# Reading a nanobody interface one replacement at a time

The starting design was a 119-residue nanobody, modelled with all three of its binding loops (CDRs) against an AraC effector-binding domain-containing protein from Bacillales.

Target sequence: MMNPTIVKLDEMRVAGLHIRTTNEAEGGPNGKIGGLWQRYYQEEHPIKTPHQKEPGVVLGVYSDYDSDETGEYSLLVGTVVEKNGELPAEVTVKTLPASTYAVFTTRVGPMVEVVMEAWAKVWEWSHQPGNKRTFTGDFERYDGVRCADPNNAQVDLYIAIAEE

Starting nanobody: QVQLQESGGGLVQSGGSLRLSCAASRNVYSFMELGWYRQAPGNQRELVASIIFNGGISYVDSVKGRFTISRDIAENTVYLQMNSLNPEDTAVYYCKGVVRRRDPLTDYWGKGTQVTVSS

Predicted structure:
């Protein structure tokens, strides 16, 4: 098990497209997550979103958890935007509070595979005694350099944890 | 449950073509990844072709220029067009769909379709 790197981040505004779903729904015929990701790219949000703080960076943000794996949760696919700036009505803004994160970096490989593999490691890590997860907002970070080749991508998972 | 059903396999002479189909029980644009894998006897299952959520397409080197993956929303089907087949392409071909959930791994696999290329 890889040991994550601990980082502290200031408050972030993330602008993008949003859904509310459950794991049960995502396993059935009407799952929404894949469509959300595809819509974000098809509607060209990585290019057209104004006021991007890190152009070319995409976040997949999991938040507003109702409970364990059986409850509802939110997913927002988007990018960090400047604090002040007018945004199109079609995007949703999620504010992630200043937080400490355990950062899990994937191996280099096929993008979807390495991200899913890393989440399995996060799950194992989070079920160890003394786990500090706060469930206050977790995200995947896709930068343009390391994710340019979908067969040789590397992604960071930011898992919110308690500070001492 | 997500279901994937392959069809279109069979026997073909070297140099020939086949088109494999994979009918999905949910919208083909709702997967994080759709792809084709193959397994010859005594070998590990290997990626042949995939398409992912951002439109990225990948092929294993041995099929580049010969195979084409595509999706058809109206038929709710992912295809693998296989041209210039050679005996080394002989394998069971599997359709794979990857669904994103908050849990670890959710992969769905078809039962496979046999492709046999004679010399």
């Amino acid at each position: 098990m890889m040991n994550p790197t601990i980082v502290k981040l200031d408050e972030m505004r993330v602008a993008g497209l949003h859904i509310r779903t459950t794991n049960e729904a995502e396993g059935g015929p009407n799952g929404k997550i894949g469509g959300l990701w595809q819509r974000y790219y098809q509607e060209e949000h990585p290019i057209k979103t104004p006021h991007q703080k890190e152009p070319g960076v995409v976040l997949g943000v999991y938040s507003d958890y109702d409970s364990d794996e059986t409850g509802e949760y939110s997913l927002l696919v988007g990018t960090v935007v400047e604090k002040n700036g007018e945004l199109p009505a079609e995007v949703t803004v999620k504010t992630l509070p200043a937080s400490t994160y355990a950062v899990f970096t994937t191996r280099v490989g096929p993008m979807v595979e390495v991200v899913m593999e890393a989440w399995a490691k996060v799950w194992e890590w989070s079920h160890q005694p003394g786990n500090k997860r706060t469930f206050t907002g977790d995200f995947e970070r896709y930068d343009g350099v390391r994710c340019a080749d979908p067969n040789n991508a590397q992604v960071d998972l930011y898992i919110a944890i308690a500070e001492e | 449950q997500v279901q994937l059903q392959e069809s279109g396999g069979g026997l073909v002479q070297s140099g020939g073509s086949l088109r494999l189909s994979c009918a999905a029980s949910r919208n083909v644009y709702s997967f994080m990844e759709l792809g084709w894998y193959r397994q010859a006897p005594g070998n590990q299952r290997e990626l042949v072709a995939s398409i992912i959520f951002n439109g990225g397409i990948s092929y294993v080197d041995s099929v580049k220029g010969r195979f084409t993956i595509s999706r058809d929303i109206a038929e709710n089907t992912v295809y693998l067009q296989m041209n210039s087949l050679n005996p080394e392409d002989t394998a069971v071909y599997y359709c794979k769909g990857v669904v994103r959930r908050r849990d670890p791994l959710t992969d769905y696999w078809g039962k496979g379709t046999q492709v046999t290329v004679s010399s």

CDR1 and CDR2 lay against a largely helical target surface that included Trp37, Gln38, Tyr41, Met111 and Val112, while CDR3 reached the target's Asn23, Tyr62, Tyr73 and Glu140. Numbering is sequential along each chain and follows no antibody scheme. All structures and outcomes here were computed, not measured.

## 1. E33W

The binder's Glu33, in CDR1, rested against target Val112. Swapping in tryptophan was predicted to impair binding severely. No reliable pose emerged, so the idea that the bulky indole lacked room remained an inference.

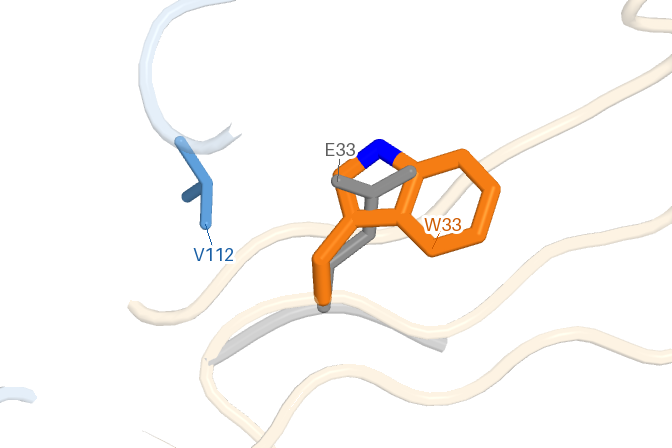
E33W beside target Val112, with the old side chain in gray, the new one in orange and the target in blue. Here and below, any dashes link polar atoms that lie close in one sampled model; only those that persist from model to model count as bonds in the text.

## 2. R101E

Arg101, in CDR3, touched target Asn23. With glutamate in its place, predicted binding was essentially unchanged, and arginine stayed. The glutamate leaned on target Gly27 instead. Tolerance of a charge reversal suggested that charge mattered little here.

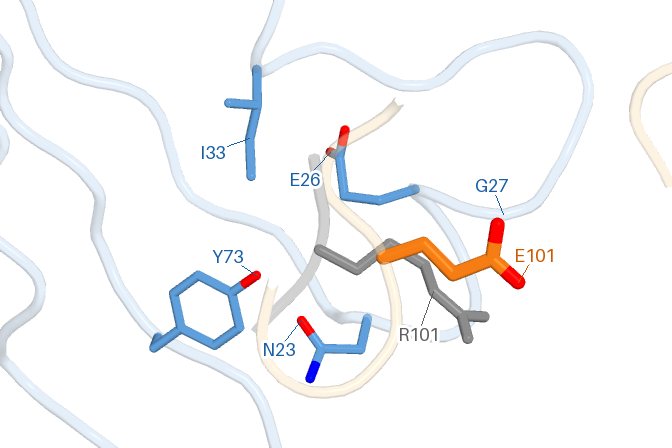
R101E with target Asn23, Glu26 and Gly27.

## 3. N54Q

Asn54, in CDR2, lay against target Tyr41. The glutamine variant was predicted to engage the target far less strongly than the starting design, and it could not be placed with confidence. Glutamine carries the same amide one carbon farther out, so the extra length may have been the problem.

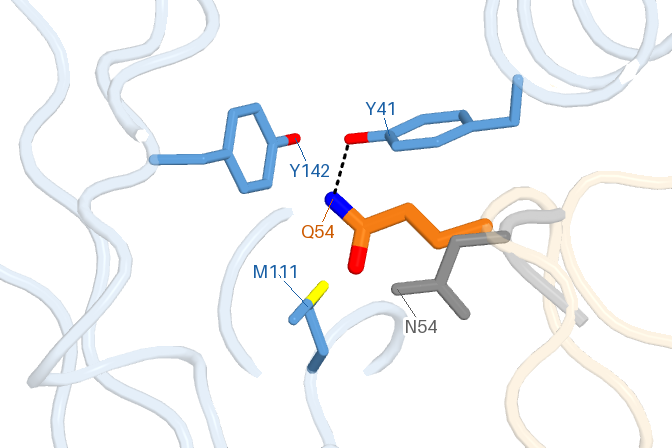
N54Q with target Tyr41, Met111 and Tyr142.

## 4. Y29W

Tyr29, in CDR1, contacted target Gln38 and hydrogen-bonded to it through the backbone. Replacement with tryptophan was computed to be about neutral and was not kept. Trp29 preserved those contacts, added a hydrogen bond to Gln38 and reached target Gln42, a reminder that extra contacts need not bring a net gain.

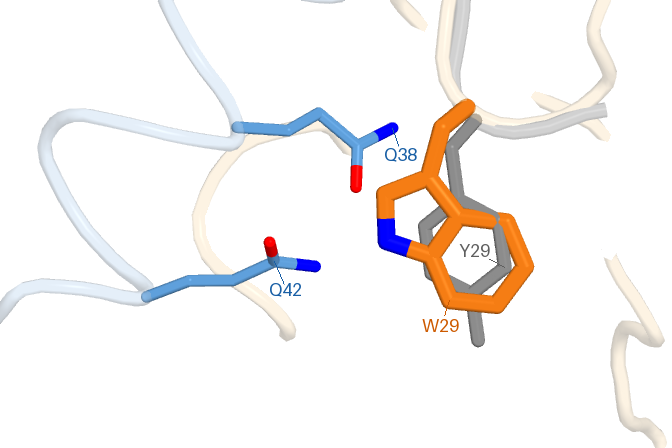
Y29W with target Gln38 and Gln42.

## 5. S58N

Ser58, in CDR2, hydrogen-bonded to Asn151 in a target loop. After the change to asparagine, the target was expected to be bound about as well as before, and serine stayed. Asn58 kept the bond and also nestled against Asn151, so either small polar side chain seemed adequate.

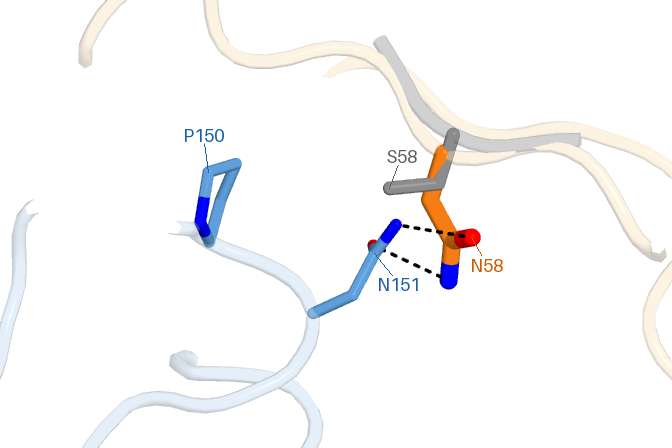
S58N with target Pro150 and Asn151.

## 6. F31L

The backbone of Phe31, in CDR1, hydrogen-bonded to target Gln38. Introducing leucine impaired predicted binding. Leu31 made no lasting target contact, and the binder's Glu33 and Val98 both lost touch with target Val112. The phenyl ring may have been supporting the shape of the loops.

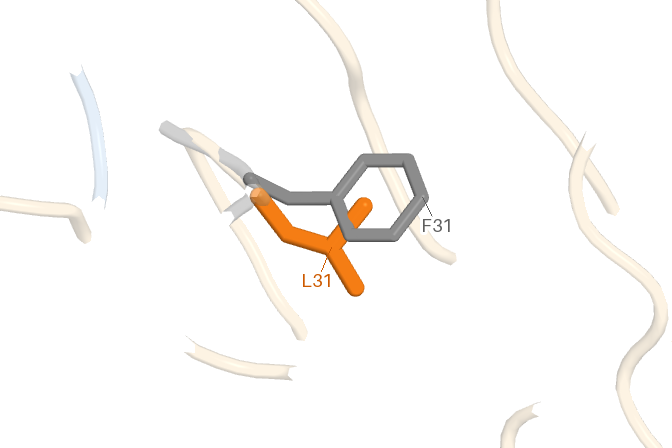
F31L, with no target residue near enough to be drawn.

## 7. R101F

This step replaced the binder's Arg101, next to target Asn23, with phenylalanine. Predicted binding improved, making this the best design so far. Phe101 lay across target Asn23, Glu26 and Gly27, and its flat ring probably covered that helical patch better than flexible, charged arginine or glutamate. Elsewhere, binder Ser58 traded its hydrogen bond to target Asn151 for a packing contact.

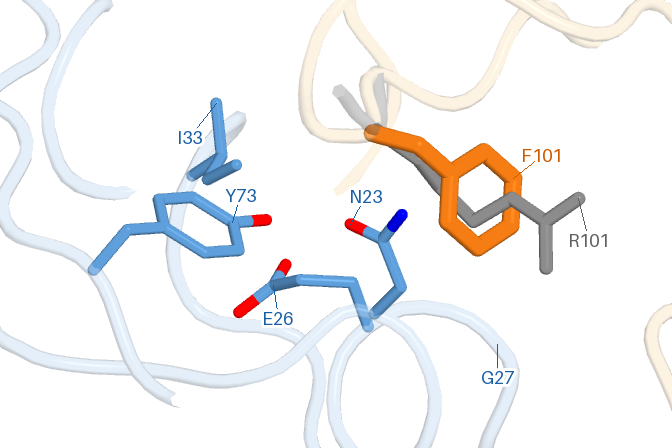
R101F with target Asn23, Glu26 and Gly27.

## 8. F53S

Phe53, in CDR2, sat among target Trp37, Tyr41, Met111, Val112 and Tyr142. The serine variant was predicted to engage the target far more weakly than the R101F design. It had no dependable pose, plausibly because a small hydroxyl side chain left that hydrophobic pocket unfilled.

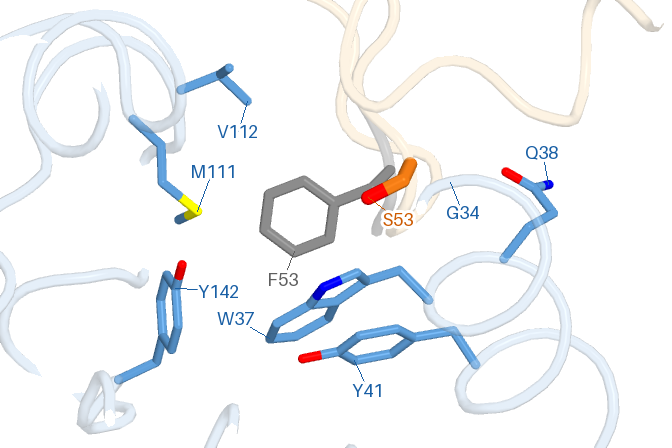
F53S with target Trp37, Tyr41, Met111, Val112 and Tyr142.

## 9. V98P

Val98, in CDR3, pressed against target Val112. Proline here was computed to be strongly destabilizing for binding, and no trustworthy pose was found. Proline restricts the backbone and removes its amide hydrogen, which may have distorted the base of the loop.

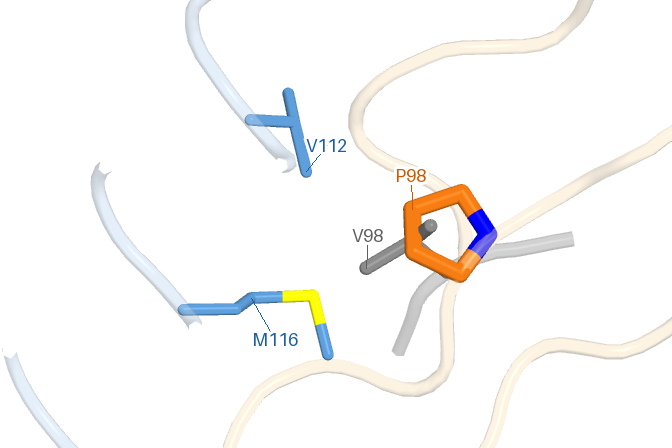
V98P with target Val112 and Met116.

## 10. N54F

The binder's Asn54, against target Tyr41, next became phenylalanine. The target was expected to be bound far worse than by the best design so far, and the pose was uncertain. Although aromatic rings can stack on tyrosine, this result and the glutamine one suggested too little room for a larger residue.

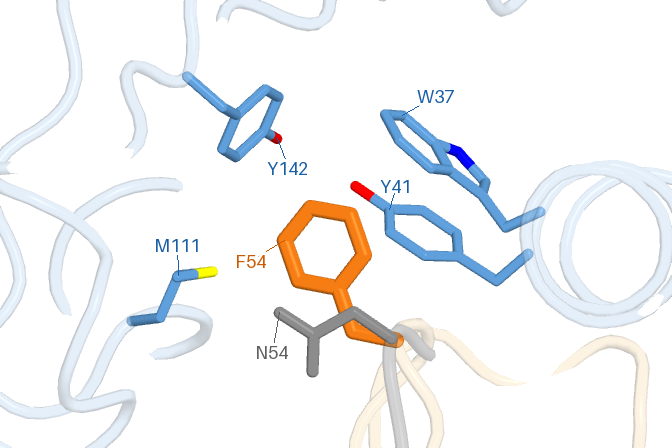
N54F with target Trp37, Tyr41, Met111 and Tyr142.

## 11. N54D

Aspartate gave the binder's Asn54, beside target Tyr41, a negative charge in nearly the same shape. The replacement impaired predicted binding, though less than the larger residues had. Asp54 still touched Tyr41, and binder Ile52 and Arg102 gained contacts with target Pro150 and Glu69, respectively. The shape apparently fitted, but placing a charge by a hydrophobic surface was probably costly.

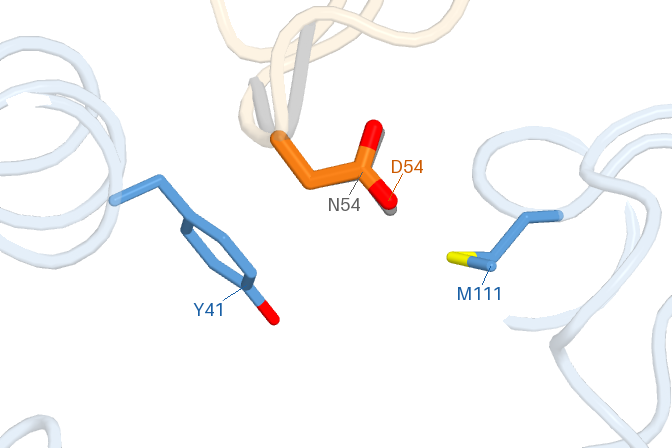
N54D with target Tyr41 and Met111.

## 12. F53I

Isoleucine replaced the binder's Phe53 in the pocket around target Trp37, Tyr41 and Met111. Relative to the best design so far, predicted binding deteriorated sharply, and the binder could not be placed reliably. Hydrophobicity alone seemed insufficient without the ring's reach and flat face.

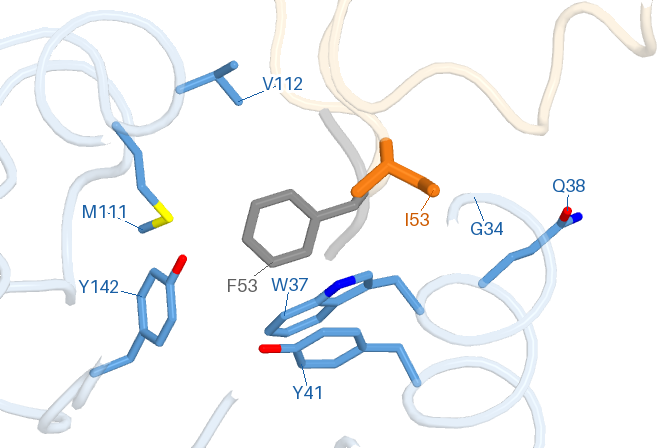
F53I with target Trp37, Tyr41, Met111, Val112 and Tyr142.

## 13. R100H

Arg100, in CDR3, contacted target Ile33, Tyr62 and Trp119, hydrogen-bonded to Tyr62 and formed a salt bridge with target Glu140. The histidine variant was predicted to engage the target far more strongly, and R100H was carried forward with R101F.

His100 settled against target Asn23, Glu26 and Ile33, without the salt bridge. These contacts did not explain so large a gain, although a compact, mostly neutral ring may have been easier to bury than arginine.

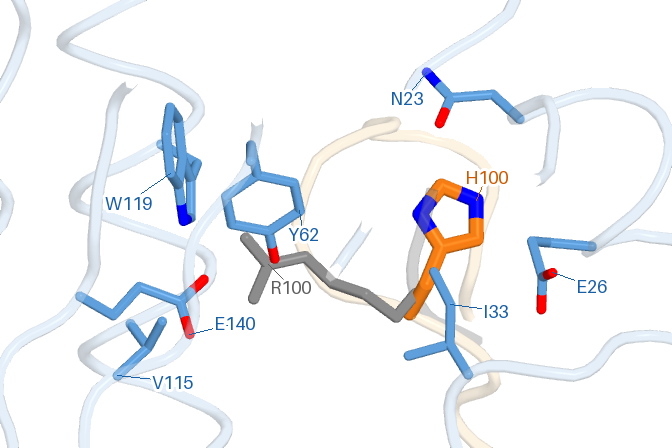
R100H with target Asn23, Glu26, Ile33, Tyr62, Trp119 and Glu140.

## 14. E33V

The binder's Glu33, still against target Val112, became valine. This was computed to be strongly destabilizing for binding. Val33 kept the contact, but binder Ile52 lost its own with Val112. Since both a small and a large hydrophobic residue had fared badly, glutamate's polarity or shape may have helped organize this region.

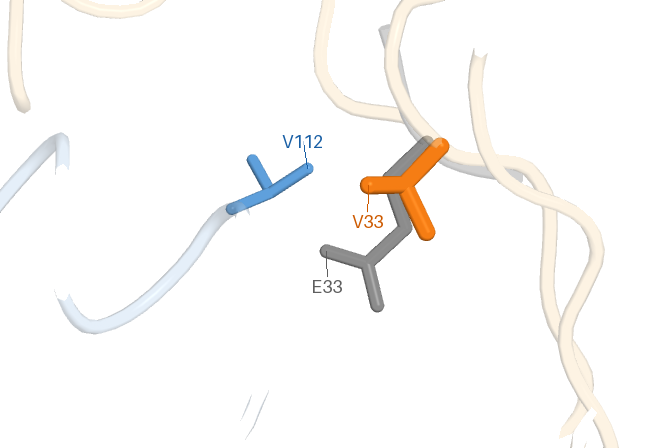
E33V with target Val112.

## 15. F53N

Asparagine took the place of the binder's Phe53 in its hydrophobic target pocket. The target was expected to be bound worse than by the best design so far. Asn53 touched only target Trp37, and binder Arg26 lost contact with target Pro29. Like serine and isoleucine, it probably could not fill the ring's space, though the contacts did not explain its milder penalty.

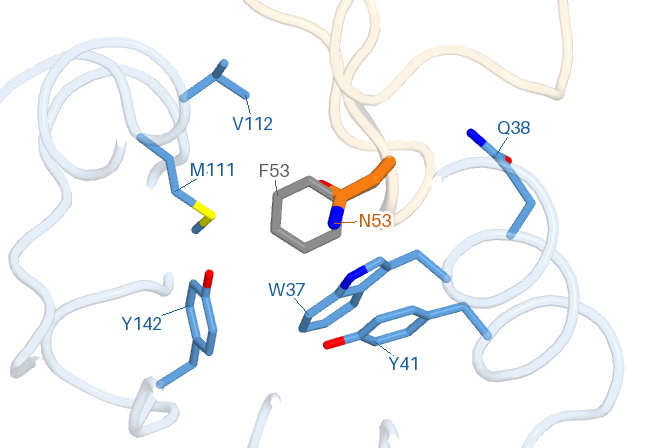
F53N with target Trp37, Tyr41, Met111, Val112 and Tyr142.

## 16. Y108A

Tyr108, in CDR3, only grazed target Gly27. Trimming it to alanine did not appreciably alter predicted binding, and tyrosine was retained. Ala108 had no consistent target contact, as might be expected of a peripheral position.

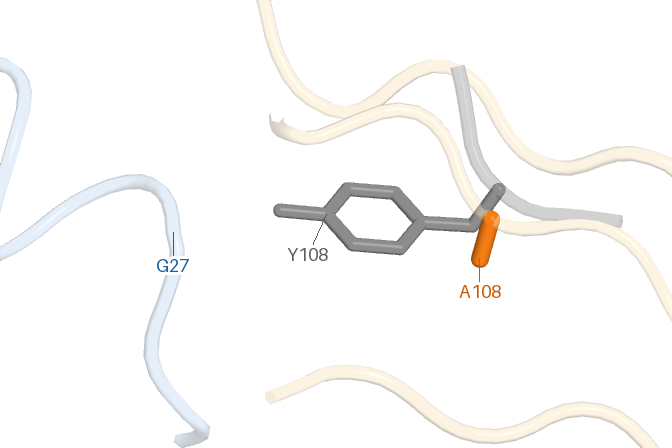
Y108A with target Gly27.

## 17. P104S

Pro104, in CDR3, had no persistent target contact in the best design so far. With serine there, predicted binding improved, and P104S joined R100H and R101F.

Ser104 merely brushed target Trp119, but contacts changed elsewhere. Binder Tyr29 gained a backbone-to-backbone hydrogen bond with target Gly35 and a contact with Gln42. Binder His100 left target Asn23 and Glu26 and hydrogen-bonded to Tyr62, while binder Met32 lost touch with target Ile33. Removing proline's constraint probably let the loops settle differently.

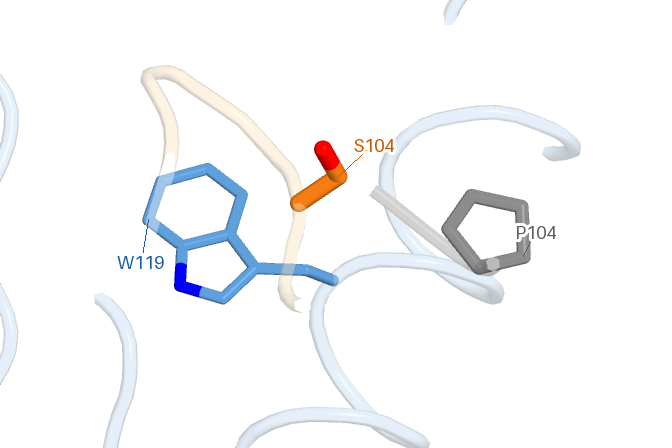
P104S near target Trp119, with the old binder laid onto the new pose.

## 18. H100W

The binder's His100 now lay among target Ile33, Tyr62, Trp119 and Glu140, hydrogen-bonding to Tyr62 and Glu140. The tryptophan variant was predicted to engage the target far less strongly, so histidine stayed.

The pose shifted, with Trp100 meeting target Asn23, Met116 and Trp123 and bonding backbone to backbone with Gly27. New contacts formed elsewhere, but binder Tyr29, Phe31 and Met32 lost their links to target Gln42, Gln38 and Trp37, respectively. The indole was probably too bulky for histidine's site.

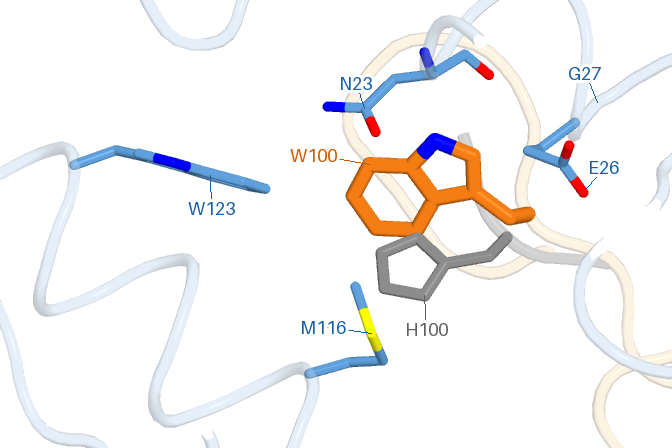
H100W with target Asn23, Gly27, Met116 and Trp123, with the old binder laid onto the new pose.

## The final design

The best design overall was R100H+R101F+P104S, with every replacement in CDR3. It was predicted to bind far better than the start, and its interface was modelled with confidence.

Final nanobody: QVQLQESGGGLVQSGGSLRLSCAASRNVYSFMELGWYRQAPGNQRELVASIIFNGGISYVDSVKGRFTISRDIAENTVYLQMNSLNPEDTAVYYCKGVVHFRDSLTDYWGKGTQVTVSS

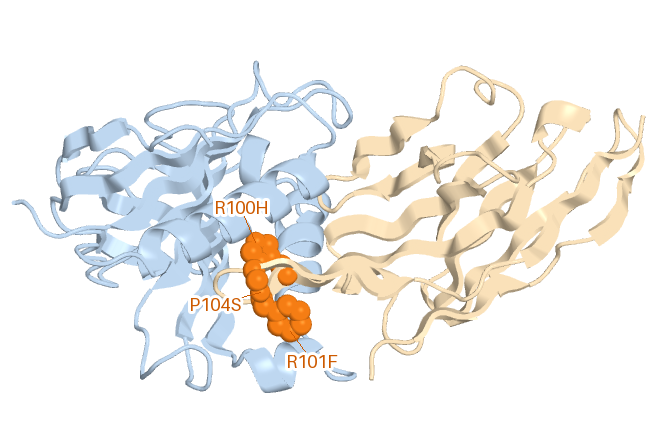
The whole final complex, with the target in pale blue, the binder in pale orange and the side chains that differ from the start as orange spheres.

## What this target wants from a binder

On the target's hydrophobic patch around Trp37, Tyr41 and Val112, the predictions favored phenylalanine at binder position 53 and a small, neutral asparagine at 54. They also favored keeping the binder's Phe31, Glu33 and Val98, probably in part for loop support.

In CDR3, they favored a compact, hydrogen-bonding histidine at 100 facing target Tyr62 and Glu140, an aromatic ring at 101 over target Asn23, Glu26 and Gly27, and serine over proline at 104. The binder's Arg102 also made extensive contacts but was never varied, while positions 29, 58 and 108 tolerated the replacements tried.

The predictions argued against removing the binder's rings at 31 or 53, adding bulk or negative charge at 54, and placing a hydrophobic residue at 33, proline at 98 or tryptophan at 100.